Engineer: The target is a histidine kinase from Geobacteraceae, possibly just one domain of it: MINGSSQAVAKVLVMDDDEMVRFVAGETLKRYGFEVEFANDGSQAVEIYREHHLAGAPFAAVILDLNIPGGMGGEEAMKRLLEIDPAAKGYVSSGRTDDPVMMDYQSFGFSGTIEKPYFYLNKERMEAFSKALHGTV

The starting nanobody, numbered sequentially along its chain, is: EVQLQASGGGLVQPGGSLRLSCAASGITIPPILTSWYRQAPGKQREVVATILINGITLYQDSVEGRFTISRDMAKNTVYLQMNSLKPEDTAVYFCNAAYDRDGTLQYWGQGTQVTVSS

Here is the predicted structure of the unmutated complex.
């Protein structure tokens, strides 16, 4: 049992250019005890991740939107994150589950998938997600 | 044809209350989620509150405890009860309803002006 509060608060980085998706993900993750940071595209996500990694405070997970119109999407972002931190835990997010990256996420370096927005509506999935990430402390 | 009609805006004093309504017509199934957005002059549009199909409600930090989103399934209407209004809540408020996960069945209501006198 840890005496004192606020020890080892897990942080999640959410990369999506849709403000509603960021809102739903962010508020839901906060209710499960995470701190949340946001990025609008993969380039921004990679730079934010690098900064936290170099500071010795890596994100517990990164949620990467698969497609970002006019910017770096989740597939390329995950590749760059693994070059920075081979232990990075990424989840590919999409509204479409039939995309090859969603269907074969492990071969692209992802730890899991998030079918937005329904993933955040599902208590069982959110509890499992939370347990997997908080349990590593 | 799905249409959303937002109403209930107006001029109120600081500390006052307003209730916004977003009534859907042309569709009988509930949306996956309904969100209230607001846009103040010269600022970017922001999400204020969301109610999900399973009844979960989510709020922007600046309005939590003051605003309540709710729905009446029989009337196909979503409400935003706004209490303890502040001048910074002044904005045009819009409702948006999403009926699918990829956004192709997503609809916006016309804006309704909320003005909190300063």
């Amino acid at each position: 049992m840890i005496n004192g509060s606020s020890q080892a608060v897990a942080k999640v980085l959410v990369m999506d250019d849709d403000e509603m998706v960021r809102f739903v993900a962010g508020e839901t993750l906060k209710r499960y005890g995470f701190e949340v940071e946001f990025a609008n595209d993969g380039s921004q996500a990679v730079e934010i991740y690098r900064e936290h990694h170099l500071a010795g405070a890596p994100f517990a997970a990164v949620i990467l939107d698969l497609n970002i119109p006019g910017g770096m999407g989740g597939e390329e972002a995950m590749k760059r994150l693994l070059e920075i931190d081979p232990a990075a835990k990424g989840y590919v997010s999409s509204g479409r589950t039939d995309d090859p990256v969603m269907m074969d996420y492990q071969s692209f370096g992802f730890s899991g998938t998030i079918e937005k927005p329904y993933f955040y509506l599902n208590k069982e999935r959110m509890e499992a997600f939370s347990k997997a990430l908080h349990g590593t402390v | 044809e799905v249409q959303l009609q937002a109403s209930g805006g107006g001029l109120v004093q600081p500390g006052g209350s307003l209730r916004l309504s977003c009534a859907a017509s042309g569709i009988t199934i509930p949306p996956i989620l309904t969100s209230w957005y607001r846009q103040a002059p010269g600022k970017q549009r922001e999400v204020v509150a969301t109610i999900l199909i399973n009844g979960i409600t989510l709020y922007q930090d600046s309005v939590e405890g003051r605003f309540t989103i709710s729905r009446d399934m029989a009337k196909n209407t979503v409400y935003l009860q706004m209490n303890s209004l502040k001048p910074e809540d002044t904005a045009v408020y819009f409702c948006n309803a999403a009926y699918d996960r990829d956004g192709t069945l997503q609809y916006w209501g016309q804006g309704t002006q909320v003005t909190v006198s300063s």

Analyst: Every structure and outcome here is a computed view of the interface, not a laboratory finding.

Engineer: What happens when the nanobody takes p.Ser35Asp in CDR1 and p.Leu58Lys in CDR2?

Analyst: The pair is predicted to be very harmful, so the starting design remains the incumbent. Ser35 only grazes target Met20, while Leu58 rests against target Phe23, Val24 and Glu27. The mutant has no reliable docked position. Placing charges beside a largely greasy helix face is probably costly, though either edit could be responsible.

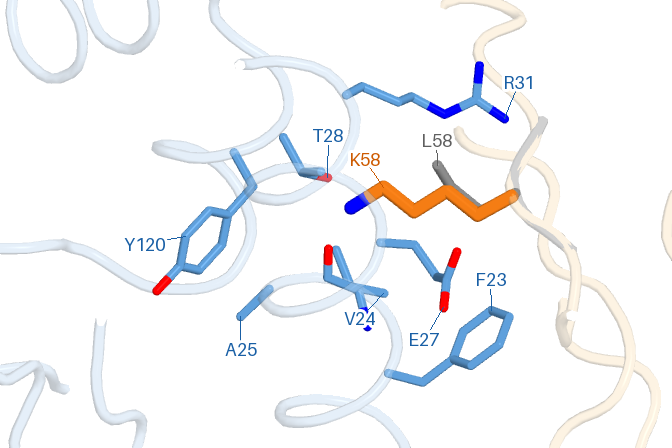
The p.Leu58Lys edit is overlaid on the earlier pose near target Phe23, Val24 and Glu27, with the old side chain gray, the new one orange and target residues blue. Only one of the repeated predictions is pictured each time, with dashes for its possible hydrogen bonds; the description keeps to bonds found in a majority of the models.

Engineer: How about p.Gly103Tyr with p.Gln106Lys, both in CDR3?

Analyst: The predicted effect is positive, and both edits enter the incumbent. Neither original residue holds a lasting contact. Now Tyr103 lies against target Asp18, Met20 and Val21, while Lys106 forms a salt bridge with target Asp18 and touches Met20. Both the added ring surface and the paired charge could contribute.

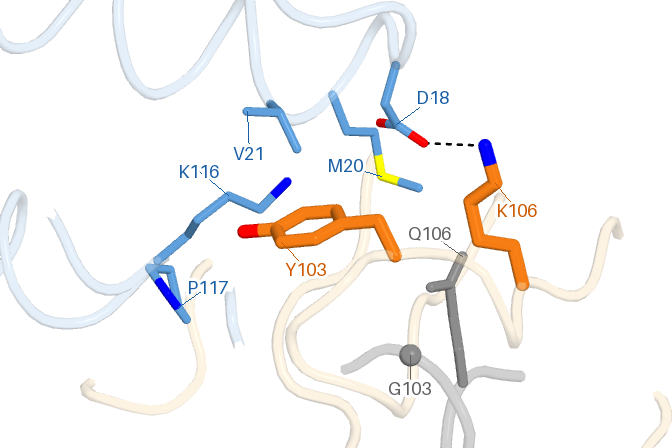
The p.Gly103Tyr and p.Gln106Lys edits appear with target Asp18, Met20, Val21 and Pro117.

Engineer: And p.Tyr59Trp in CDR2 with p.Arg101Leu in CDR3?

Analyst: Together they are predicted to be harmless, with no gain, so the incumbent stays. Tyr59 skims target Phe23 and Glu27, whereas Trp59 leans on target Arg31. Leu101 meets target Gly95 and Tyr118 just as arginine does, suggesting those contacts need no charge. The nanobody's Tyr103 loses touch with target Asp18.

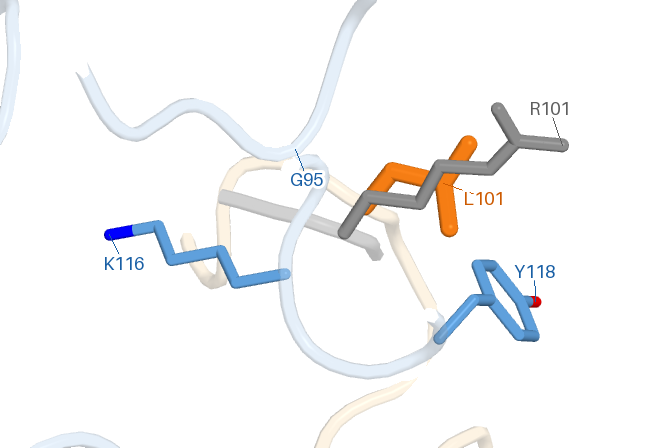
The p.Arg101Leu edit is shown beside target Gly95, Lys116 and Tyr118.

Engineer: What does p.Thr50Leu do in CDR2?

Analyst: It is predicted to be helpful and is carried forward. Both side chains contact target Phe23, but leucine is larger and has no hydroxyl, which plausibly suits an aromatic neighbor. The fit also shifts: framework Val47 gains target Glu19 and Met20, while the nanobody's Ile32, Ser35 and Asn54 lose target Pro117, Met20 and Leu121, respectively.

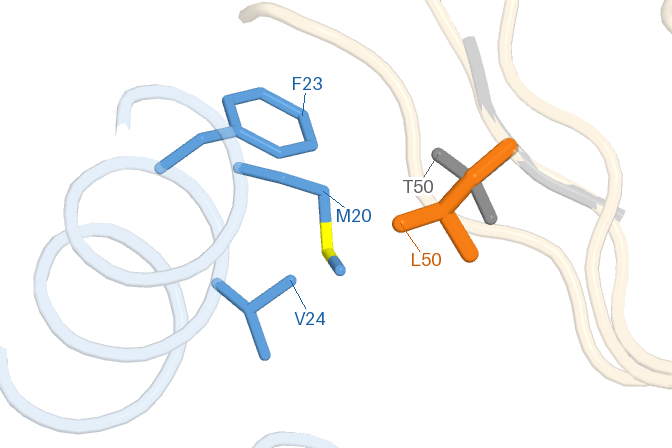
The p.Thr50Leu edit is drawn with target Met20, Phe23 and Val24, the old binder overlaid on the new pose.

Engineer: What about reversing a charge with p.Arg101Glu?

Analyst: The predicted effect is neutral, and the incumbent keeps arginine. Either residue only brushes target Gly95, Glu115 and Tyr118. Such loose contact may explain why an acid is tolerated near the acidic Glu115.

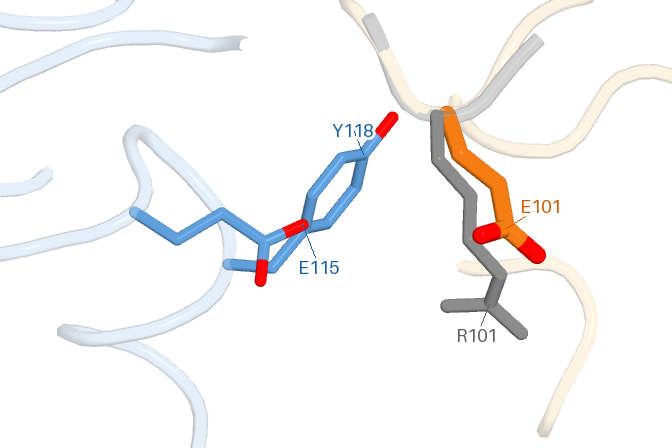
The p.Arg101Glu edit is shown near target Glu115 and Tyr118.

Engineer: How does p.Leu50Phe fare?

Analyst: This edit is predicted to be harmful, so leucine stays. Where Leu50 contacts target Phe23, the ring also reaches Met20, Val24 and Leu121. The nanobody's Gln60 gains target Phe23 and its Lys106 bridges to target Asp18, but its Val47 loses target Glu19. The added contacts don't explain the decline; perhaps the ring is too bulky here.

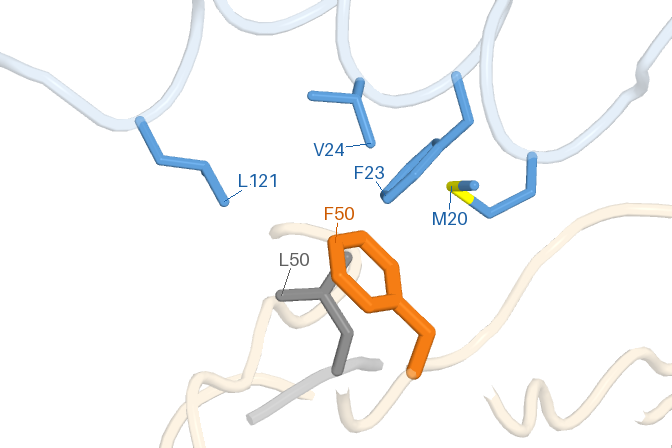
The p.Leu50Phe edit appears among target Met20, Phe23, Val24 and Leu121.

Engineer: And p.Leu50Lys combined with p.Asp100Leu in CDR3?

Analyst: The predicted effect is strongly negative, and neither is kept. In the incumbent, Leu50 sits against target Phe23 and Asp100 lightly touches target Tyr118. The mutant cannot be placed on the target with confidence. Burying lysine's charge in a nonpolar patch is a likely cause, but losing the aspartate may matter too.

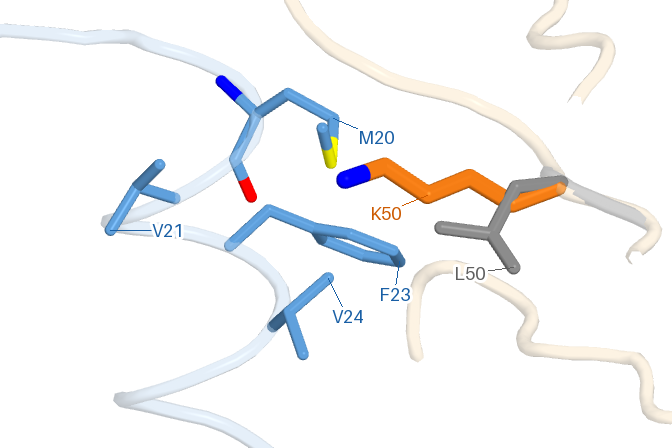
The p.Leu50Lys edit is overlaid on the earlier pose beside target Met20, Phe23 and Val24.

Engineer: What comes of p.Leu52Val in CDR2 with p.Tyr103Trp?

Analyst: These are predicted to be harmless, leaving the incumbent in place. The shorter Val52 keeps only a trace of leucine's contact with target Leu121. Trp103 covers target Met20 and Pro117 as tyrosine does, so either aromatic ring seems to serve.

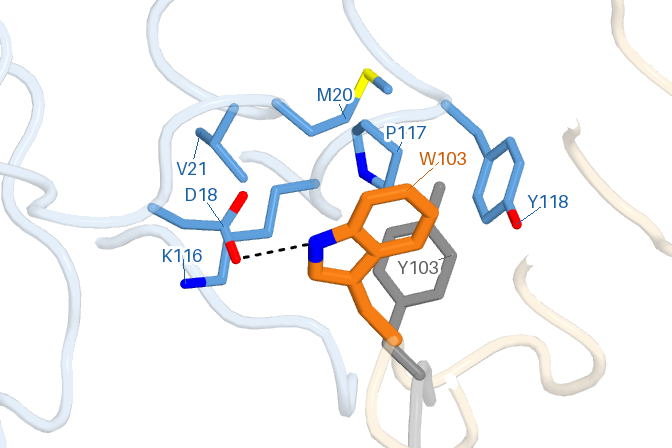
The p.Tyr103Trp edit is shown with target Met20, Pro117 and Tyr118.

Engineer: Suppose the edits are p.Leu33Ile in CDR1 and p.Leu52Glu?

Analyst: Their predicted effect is negligible, and the incumbent stands. Ile33 retains leucine's contact with target Met20 and adds Tyr118. Glu52 still lies against target Leu121, presumably through its carbon stem, with the charge perhaps left in water.

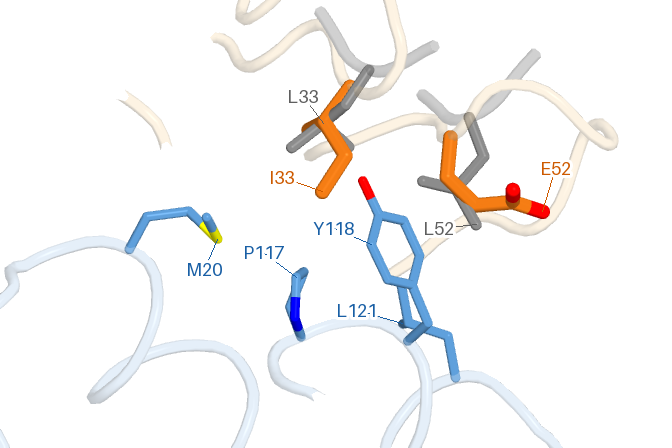
The p.Leu33Ile and p.Leu52Glu edits appear with target Met20, Tyr118 and Leu121.

Engineer: What about p.Leu50Pro with p.Arg101Lys?

Analyst: The combination is predicted to be harmless but is not adopted. Pro50, compact and nonpolar, keeps target Phe23 and adds Met20. Unlike the loosely placed arginine, Lys101 hydrogen-bonds to the backbone of target Gly95, forms a salt bridge with Glu115 and contacts Pro117 and Tyr118. The nanobody's Ile32 and Ile56 gain target Pro117 and Leu121, respectively, while its Asp102 nears the like-charged target Asp65. Gains and costs may cancel.

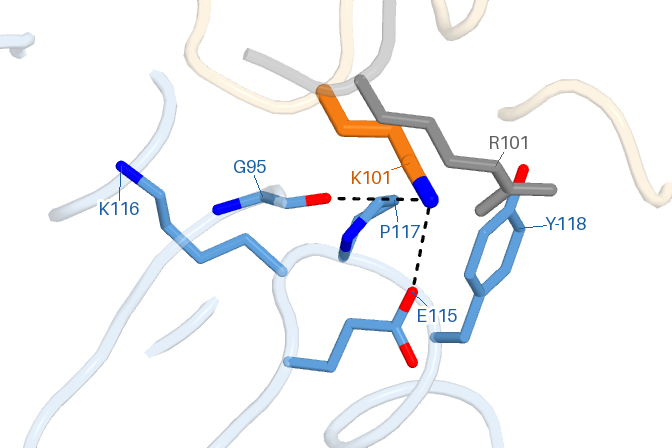
The p.Arg101Lys edit is drawn with target Gly95, Glu115, Pro117 and Tyr118, the old binder overlaid on the new pose.

Engineer: How do p.Arg101Ser and p.Tyr103Gly fare?

Analyst: They are predicted to be harmful and are dropped. Ser101 settles against target Tyr118, but Gly103 gives up the ring's hold on target Met20 and Pro117, and framework Val47 loses target Glu19. Since position 101 tolerates varied replacements, the missing ring is the likelier cause, although serine is not tested alone.

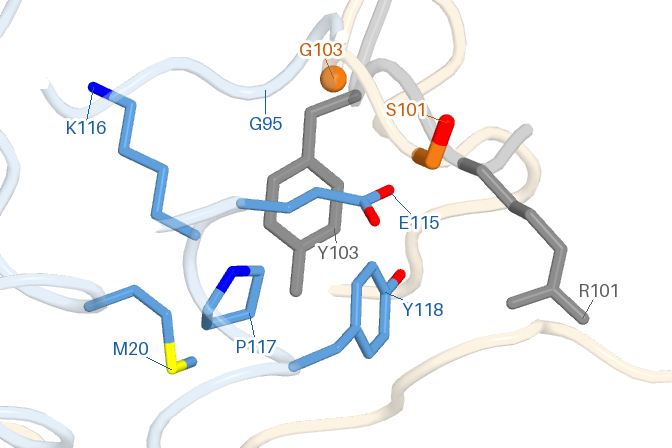
The p.Arg101Ser and p.Tyr103Gly edits are shown with target Met20, Gly95, Pro117 and Tyr118.

Engineer: And p.Arg101Ser with p.Tyr103Leu?

Analyst: Here too the predicted effect is negative, so the incumbent holds. Ser101 only skims target Gly95, Lys116 and Tyr118, while Leu103 preserves the contacts with target Met20 and Pro117. The nanobody's Lys106 pairs with target Asp18, and its Val47 loses target Met20. Leucine may be a poor substitute for a broad, flat ring, with the same caveat about serine.

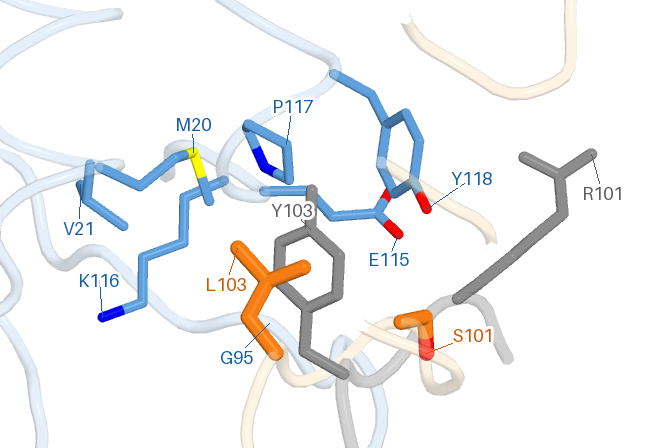
The p.Tyr103Leu and p.Arg101Ser edits appear near target Met20, Gly95, Pro117 and Tyr118.

Engineer: What follows from p.Leu52Ala plus p.Asp102Glu in CDR3?

Analyst: No real change is predicted, and neither edit is kept. Ala52 hardly reaches target Leu121, but the nanobody's Ile56 picks up that contact, possibly compensating. Asp102 touches target Gly95, whereas the longer glutamate forms a salt bridge with target Arg96. The nanobody's Lys106 also bridges to target Asp18, while its Val47 loses target Glu19.

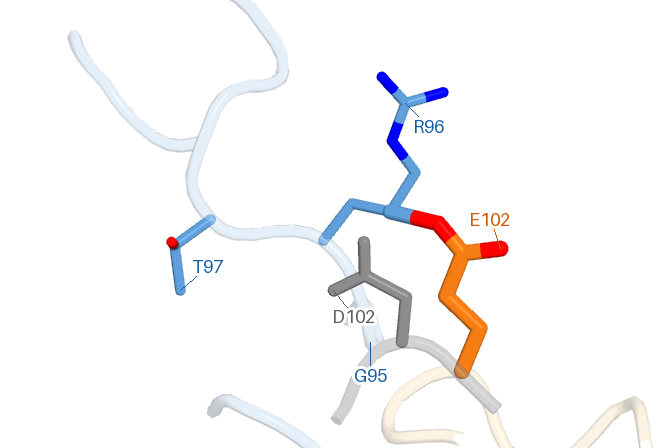
The p.Asp102Glu edit is shown beside target Gly95, Arg96 and Thr97.

Engineer: What does p.Leu58Ile do?

Analyst: It is predicted to be harmful, and Leu58 remains. Isoleucine keeps target Phe23, Val24 and Glu27 and adds Leu121, so the contacts alone offer no explanation. Branching closer to the backbone may fit this helix face less well.

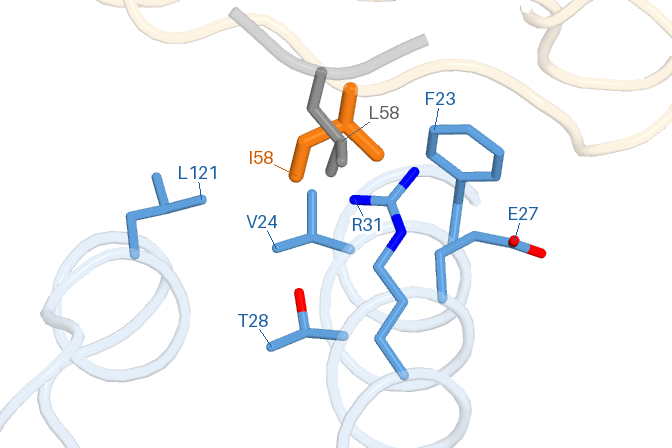
The p.Leu58Ile edit appears with target Phe23, Val24, Glu27 and Leu121.

Engineer: And p.Leu52Met?

Analyst: Methionine is predicted to be harmless, without displacing the incumbent. It keeps leucine's contact with target Leu121 and extends to Tyr118, while the nanobody's Ile56 also meets Leu121. With valine, glutamate and alanine tolerated in paired edits, position 52 looks permissive.

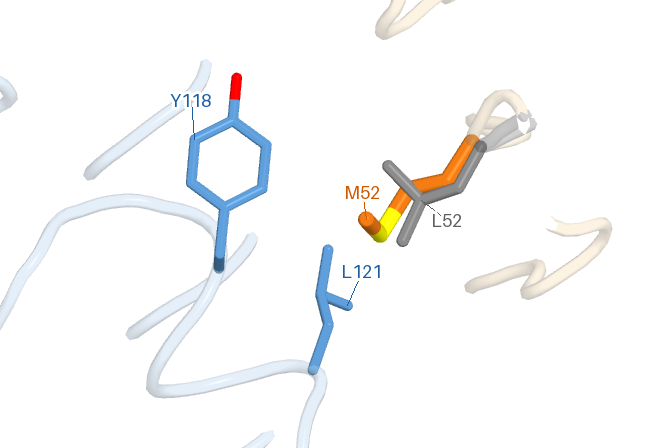
The p.Leu52Met edit is shown with target Tyr118 and Leu121.

Engineer: How about p.Ile56Phe in CDR2 with p.Leu105Lys in CDR3?

Analyst: The pair is predicted to be helpful and joins the incumbent. Ile56 just grazes target Leu121, whereas Phe56 rests against it. Position 105 has no persistent target contact before or after, and the nanobody's Asp102 comes near the like-charged target Glu115. Better nonpolar coverage of Leu121 is a plausible reason, but the edits are not separated.

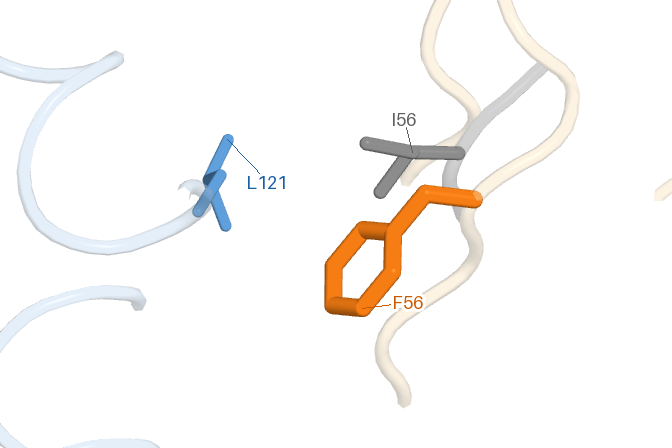
The p.Ile56Phe edit is drawn beside target Leu121.

Engineer: What happens with p.Phe56Lys?

Analyst: The predicted effect is negative, so phenylalanine stays. Lys56 still touches target Leu121 and adds a hydrogen bond to its backbone. The nanobody's Asp61 and Asp102 gain salt bridges with target Arg31 and Arg96, respectively, but its Leu33, Val47 and Leu50 lose target Tyr118, Glu19 and Leu121. The polar gains apparently cannot replace the ring and the lost packing.

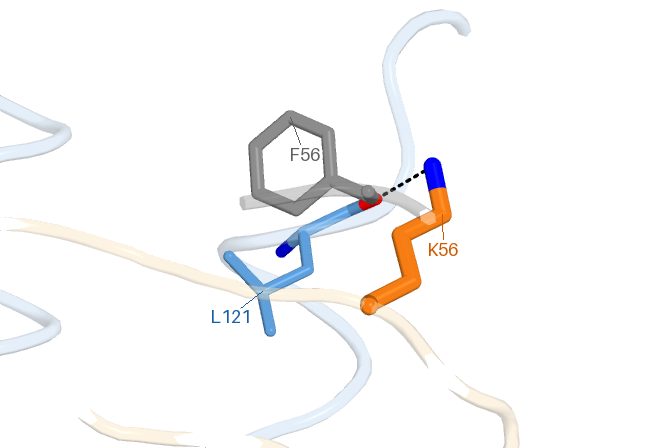
The p.Phe56Lys edit is drawn beside target Leu121.

Engineer: Which design is best overall?

Analyst: The one carrying p.Thr50Leu, p.Ile56Phe, p.Gly103Tyr, p.Leu105Lys and p.Gln106Lys. It is predicted to be far better than the start, with moderate confidence in its interface. Its sequence is: EVQLQASGGGLVQPGGSLRLSCAASGITIPPILTSWYRQAPGKQREVVALILINGFTLYQDSVEGRFTISRDMAKNTVYLQMNSLKPEDTAVYFCNAAYDRDYTKKYWGQGTQVTVSS

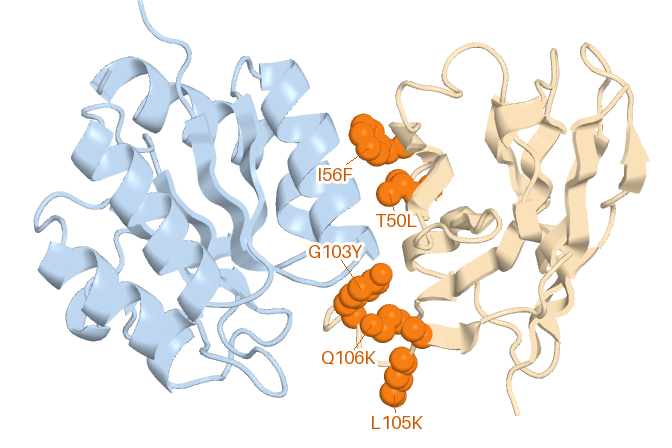
The whole final complex shows the target in pale blue and the binder in pale orange, with side chains that differ from the start as orange spheres.

Engineer: So what does this target want from a binder?

Analyst: The predictions favor nonpolar coverage of target Met20, Phe23, Val24, Pro117, Tyr118 and Leu121. On the nanobody, that means a modest nonpolar side chain at 50, best leucine, along with leucine at 58, phenylalanine at 56 and tyrosine or tryptophan at 103. Its Ile32, Leu33, Tyr37 and Val47 support that patch. Around it, framework Arg45, Asp61 and Glu64 pair with target Glu19, Lys30 and Arg31, respectively, and Asp100 makes a backbone hydrogen bond with target Tyr118.

Nanobody positions 52 and 101 accept varied side chains, and extra salt bridges bring no dependable gain. The predictions argue against phenylalanine at 50, isoleucine at 58 and lysine at 56. On evidence from paired edits only, they also disfavor giving up the ring at 103 or putting lysine at 50 or 58.